Variants of a minibinder against nitrogen regulatory protein P-II

The target was nitrogen regulatory protein P-II from Chloroflexota: MKLIIAIVKDEDNDAVSTGLTELGFRVTFIASTGGFLRSGRSTLLIGVEDDQVETALLVIRENCIKAPQEKEKRATIFVLKVDQFTQL

The starting binder was: EEYVRIKYDGKEIEEPKAKVVDDDDFKIVYLPGIPVKLKKGSRKIIKVGENIVLYIYEKNGKLLLEVEVEQ

Predicted complex (target, then binder):
């Protein structure tokens, strides 16, 4: 199974989370510790089966707001292979 | 070139370079996984790229992940 760590803009958090949960994905919100989010970003954790990773990534892409002139990434996404992903 | 540094039980394990998919809007980093088992009351630390640190620990029977962005 995989863990997706999605770092999205705060303004996209609700749309991304809702899109994922409507498809049956489990989504956990994580706040940063020891600092503050100056960039206005939220961190989401999604536990997925290996064959659902691309579906989850598509949902994230579809629910992030695109700006034509933005040089910054709309989201940064890490996909980790995990052995146990319970209690999130 | 990025290396994933994973700390397990206080020891750092360096993994091969992650697969990176980078387009104009999104950066997706595929990391080789290491099984994470937490001792009761312990913390695991996973460094992702140059500036993101993941802390994995247990609180109130739940597995928590904290993300720190290093400068």
């Amino acid at each position: 199974m995989k863990l997706i760590i999605a770092i999205v803009k705060d303004e996209d958090n609700d749309a991304v989370s809702t899109g994922l949960t409507e498809l049956g994905f489990r989504v956990t919100f994580i706040a940063s510790t020891g600092g503050f989010l100056r960039s206005g970003r939220s961190t989401l954790l999604i536990g997925v089966e290996d064959d659902q990773v691309e579906t989850a990534l598509l949902v994230i892409r579809e629910n992030c707001i695109k700006a034509p002139q933005e040089k910054e990434k709309r989201a940064t996404i890490f996909v980790l292979k995990v052995d146990q992903f319970t209690q999130l | 070139e990025e290396y994933v540094r994973i700390k397990y039980d206080g020891k750092e394990i360096e993994e091969p370079k992650a697969k990176v998919v980078d387009d104009d809007d999104f950066k997706i980093v595929y990391l080789p996984g290491i099984p994470v088992k937490l001792k009761k009351g312990s913390r695991k630390i996973i460094k992702v790229g140059e500036n993101i640190v993941l802390y994995i620990y247990e609180k109130n029977g739940k597995l928590l992940l904290e993300v720190e962005v290093e400068q």

Every structure and every effect on binding described here was computed rather than measured.

1. Predicted affinity for the P35N+L65A mutant went up. The starting binder could not be placed reliably on the target, but this one could. Binder N35, on strand 4, lay against target K81 and hydrogen-bonded to target D83, while A65, on strand 7, met target L45. Asparagine offers hydrogen-bond donors that proline lacks, although neither mutation was tested alone. The mutant became the working design.

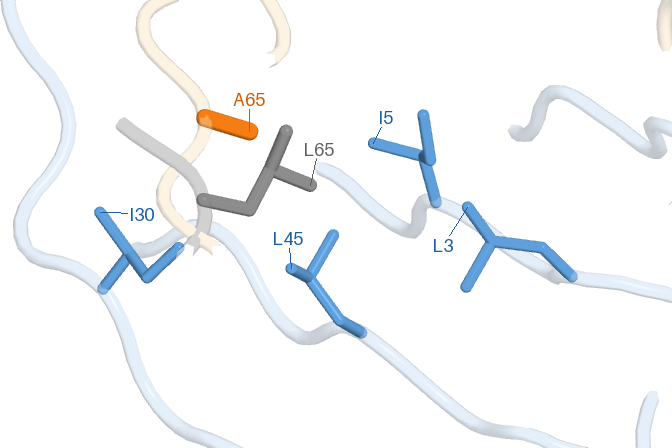
L65A is shown near target L3, I5, I30 and L45, with the old side chain gray, the new one orange and target residues blue. Here and below, any dashes link polar atoms that lie close in one sampled model; the text follows the consensus of the predictions, so the two can differ.

2. With I46V introduced, the modelled affinity of the binder fell. Binder I46, on strand 5, had only grazed target L80, yet removing one carbon left the binding mode uncertain. So faint a contact did not explain the loss, and isoleucine stayed.

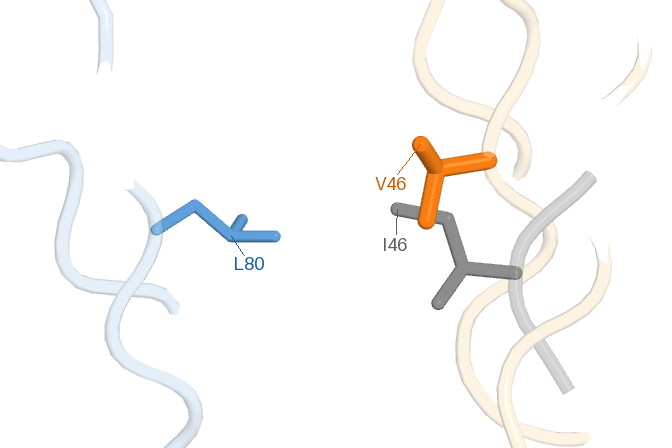
I46V is shown with target L80.

3. Predicted binding after V21Y moved downward relative to the working design. Binder V21, on strand 2, had brushed target R61, whereas the tyrosine found no lasting partner. Binder N35 gained packing against target D83, but binder K37 lost its salt bridge to that residue, possibly an unfavorable trade.

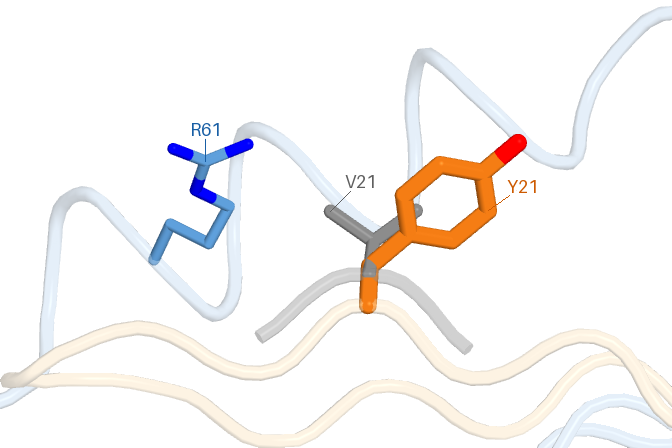
V21Y is shown with target R61.

4. The binder bearing I45E was predicted to engage the target far more tightly than the working design did. On strand 5, the isoleucine had made no consistent contact, while the glutamate packed against target T33 and hydrogen-bonded to it. The binder also shifted: its P32 backbone bonded to target K81, and its L38 and I46 reached target V82 and I7. Its K37, V48 and L63 gave up packing on target D83, F78 and F85, respectively. A polar partner for the threonine may have favored this arrangement. The mutation was carried forward.

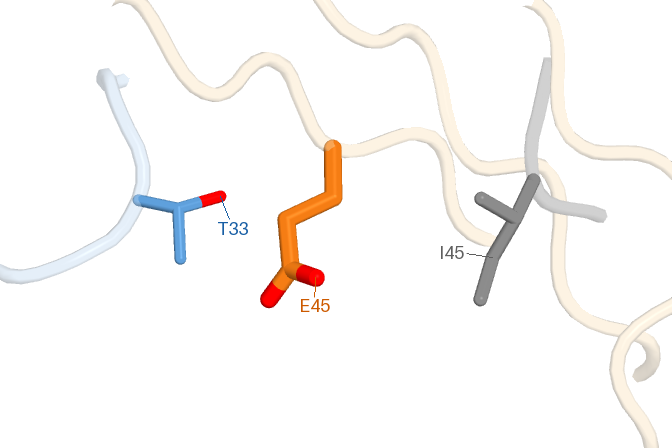
I45E is shown with target T33, the old binder laid onto the new pose.

5. Predicted affinity for the K37Y mutant dropped sharply. Binder K37 sat in a loop, just within reach of target D83, and with tyrosine there no dependable complex emerged. A positive charge near the aspartate may have mattered even without close contact.

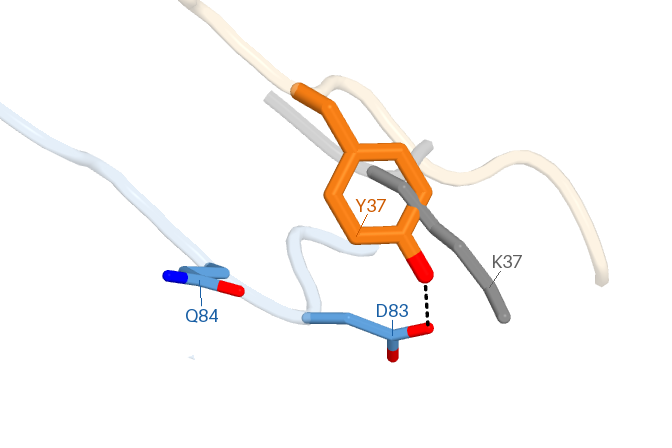
K37Y is shown with target D83 and Q84.

6. With K27I introduced, computed affinity fell steeply. Binder K27, on strand 3, had formed backbone hydrogen bonds with target A75 and I77, and the mutant had no well-defined position on the target. Isoleucine can make the same backbone bonds, so these contacts alone did not account for the result.

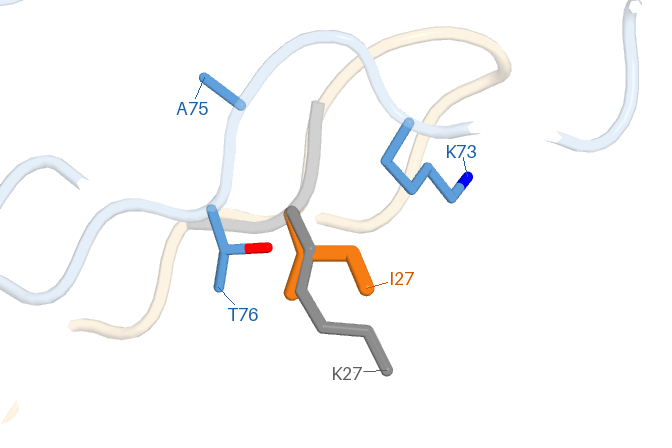
K27I is shown with target K73, A75 and T76.

7. Modelled binding after I34D+I56F moved far below that of the working design. Binder I34, on strand 4, had lightly touched target K81, as had I56, on strand 6, target L80. The mutant could not be placed with confidence. Aspartate is poorly suited to strands and phenylalanine needs more room than isoleucine, so either could have disturbed the binder's sheet.

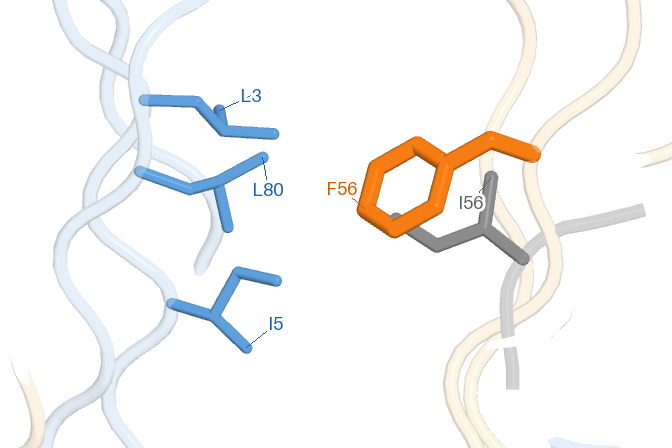
I56F is shown with target L3, I5 and L80.

8. The binder bearing L54W was expected to hold the target much less tightly than the working design did. On strand 6, leucine had rested on both target I5 and F78, but tryptophan kept only I5. The binder moved, gaining contacts from its I34 to target L80 and K81 and from its L38 to target F85. It lost the bond from its P32 to target K81 and the hold of its E45 on target T33. The indole was probably too large for this hydrophobic site.

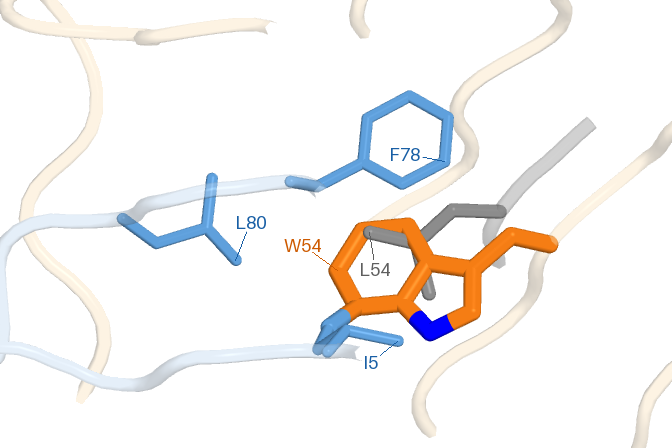
L54W is shown with target I5, F78 and L80.

9. Predicted affinity for the K40Q mutant went down by a wide margin. Binder K40, in a loop, had made only glancing contact with target Q87, yet the mutant had no reliable binding mode. The mutation removed a positive charge, but the contacts offered no clear reason for so large an effect.

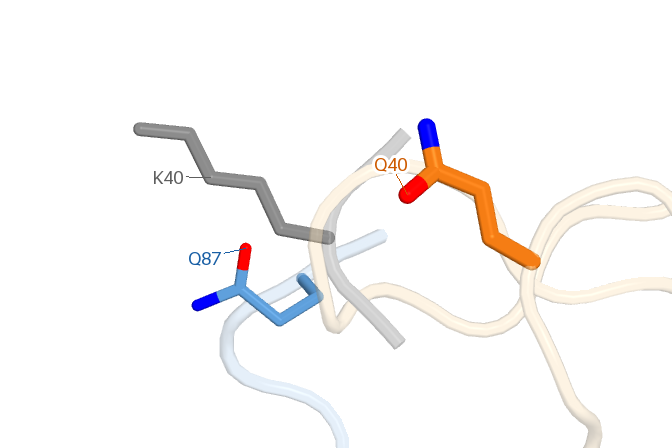
K40Q is shown with target Q87, the mutant laid onto the earlier design's pose.

10. With V29M+Y30L introduced, modelled affinity fell heavily. On strand 3, binder V29 had paired with the backbone of target I77 and V79 and leaned on target F78. Binder Y30 had covered target L57 and V79 and hydrogen-bonded to target E54. The mutant's placement was uncertain. It lacked both a strand-favoring valine and a ring bearing a hydroxyl, and either loss may have contributed.

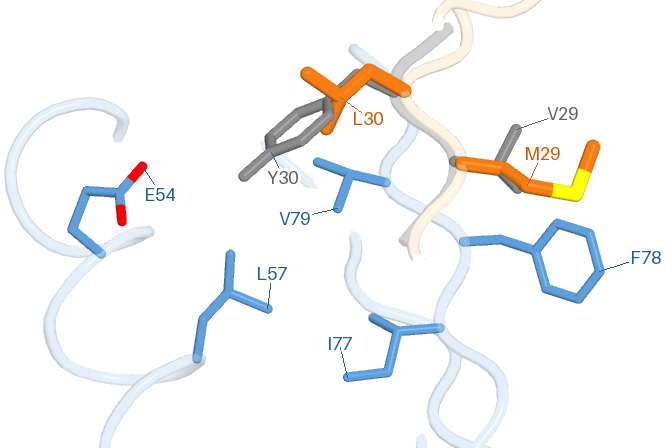
V29M+Y30L is shown with target E54, L57, I77, F78 and V79.

11. Computed binding after L31I+P32G moved sharply downward from the working design. In the loop following strand 3, binder L31 had bonded to the backbone of target V79 and packed against target L80, while the backbone of binder P32 bonded to target K81. No convincing complex remained. Branching nearer the backbone at position 31, or a flexible glycine replacing rigid proline, could have unsettled this loop.

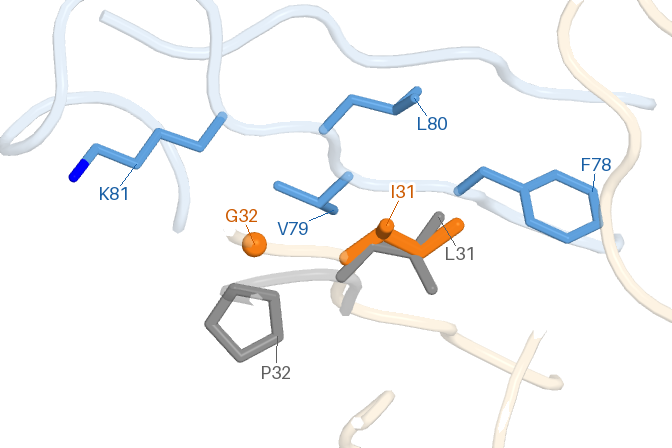
L31I+P32G is shown with target F78, V79, L80 and K81.

12. The binder bearing K27Q+I28T was predicted to engage the target far less tightly than the working design did. On strand 3, Q27 kept the backbone pairing and added contact with target T76. Binder T28 still met target I77 but exchanged packing on target L57 for a hydrogen bond to target R61. Binder D25 gained a salt bridge to target R74, while binder D23 lost its own to R61, and binder Y30 and P32 lost their bonds to target E54 and K81. The new contacts apparently did not repay these losses, though the two mutations could not be judged separately.

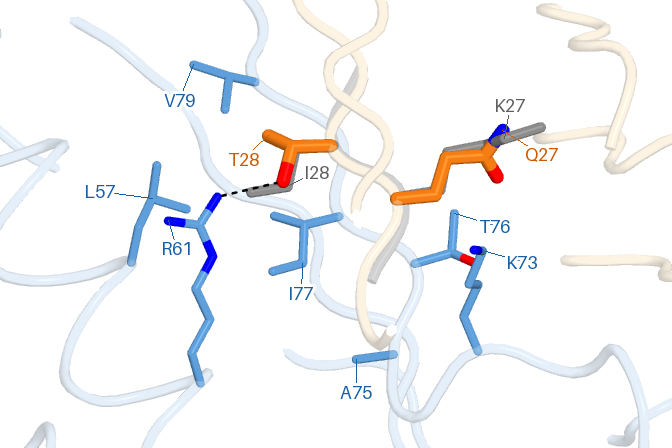
K27Q+I28T is shown with target residues including L57, R61, A75, T76 and I77.

13. Predicted affinity for the K44I mutant went up. On strand 5, lysine had packed against target L45 alone, whereas isoleucine reached target I30 as well. A branched, uncharged side chain plausibly suited this aliphatic patch better. Binder L31 and V36 also gained packing on target F78 and L80, and binder I34 bonded to the backbone of target K81 as P32 let go of that residue. The mutation joined the working design.

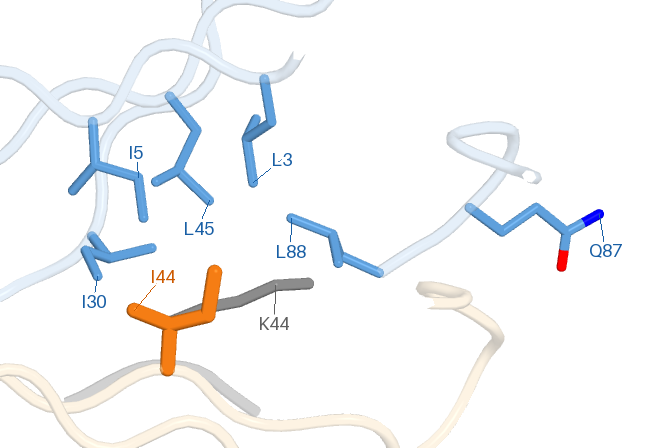
K44I is shown with target L3, I5, I30, L45, Q87 and L88.

14. With I46M introduced, computed affinity fell. Binder I46 had packed against target I7 and T43 and made a backbone hydrogen bond to target S32. Methionine kept only I7 and added target F78. Binder I44 picked up target I5, but the recent gains at binder L31, I34 and V36 disappeared. Since valine had also fared worse in an earlier pose, this position may depend on the particular shape of isoleucine.

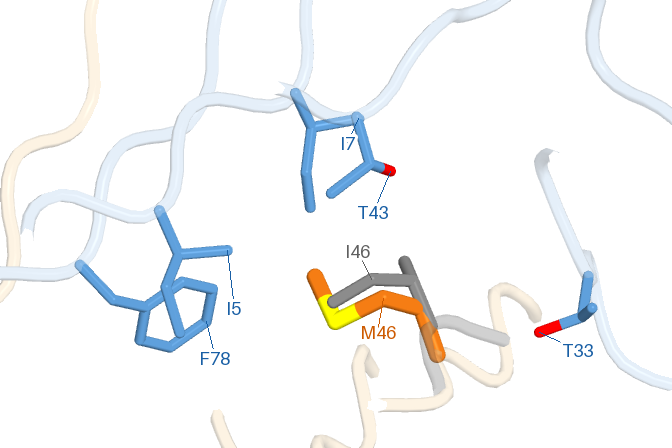
I46M is shown with target I5, I7, T33, T43 and F78.

15. Predicted binding after I44Y+V69S moved far below that of the working design. Binder Y44 left target I30 and L45 without finding a stable alternative, and S69, on strand 7, met target F36 instead of F78. As the binder shifted, its D25 gained packing on target R74 and its I56 on target I5 and L80, but its D25, I28 and L31 lost contacts with target A75, L57 and F78, respectively. Either aliphatic side chain may have been holding the binder in position.

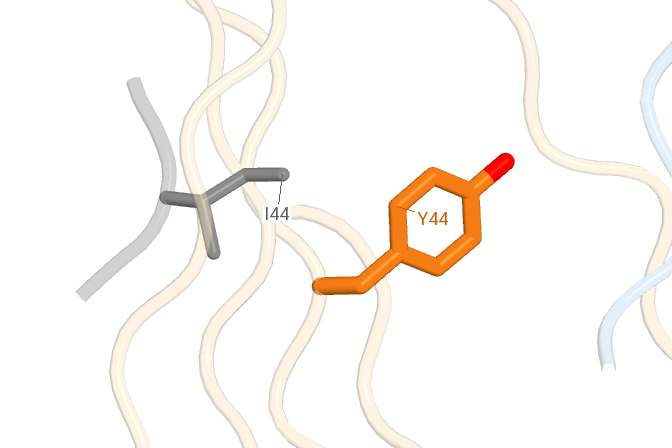
I44Y is shown with the old binder laid onto the new pose and no target residue close enough to draw.

16. The binder bearing E58D was predicted to engage the target about as tightly as the working design did. Neither acid made a persistent contact from this loop position, consistent with the neutral result. Binder D25 gained packing on target R74 and binder N35 a bond to the backbone of target D83, with no evident benefit. The mutation was not kept.

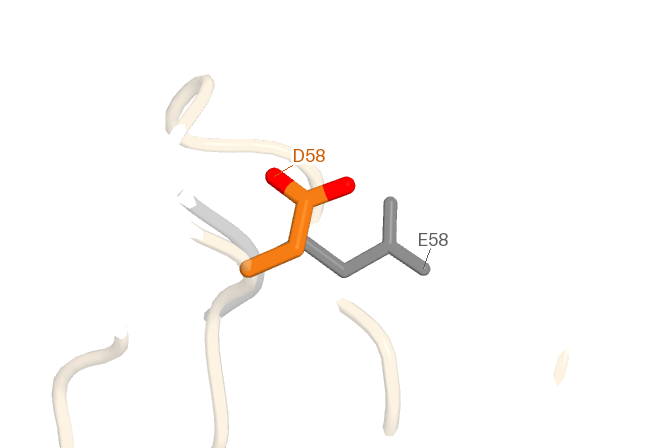
E58D is shown with no target residue close enough to draw.

The best design carried P35N+K44I+I45E+L65A, had a confidently modelled interface and was predicted to bind far better than the start: EEYVRIKYDGKEIEEPKAKVVDDDDFKIVYLPGINVKLKKGSRIEIKVGENIVLYIYEKNGKLLAEVEVEQ

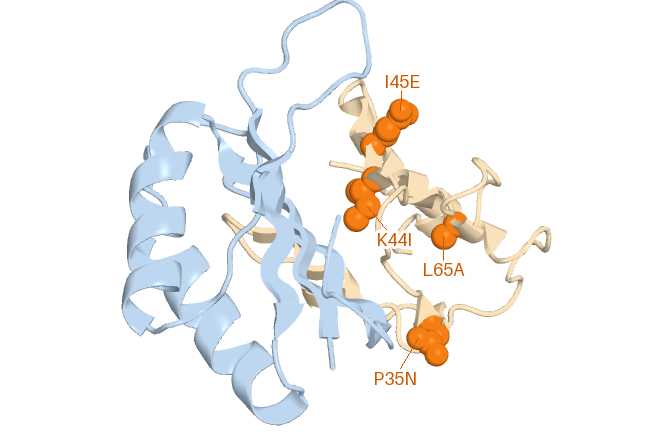
The final complex is shown with the target pale blue, the binder pale orange and the side chains that differ from the start as orange spheres.

The predictions favored a binder whose backbone paired along the target from R74 to Q84, using binder positions 25, 27, 29, 31, 34, 36 and 38. Beside this pairing, the nonpolar surfaces of binder F26, I28 and Y30 covered the target helix around L57 and R61, and Y30 also bonded to target E54. Acids at binder positions 22 and 23 met target K73 and R61, and asparagine at 35 bonded to target D83.

Across the target's hydrophobic strands, the predictions favored branched aliphatic side chains: binder I44 on target I30 and L45, I46 on target I7, L54 on target I5 and F78, V29, L31 and V69 around target F78, and V36 and L38 on target V82. Glutamate was strongly preferred to isoleucine at binder position 45, although its bond to target T33 was not among the final design's steady contacts. The predictions argued against a bulky ring at binder position 54, valine or methionine at 46, and the changes tried from 27 to 32. They also favored keeping the binder's lysines at 27, 37 and 40, even where the side chains seemed to contribute little contact.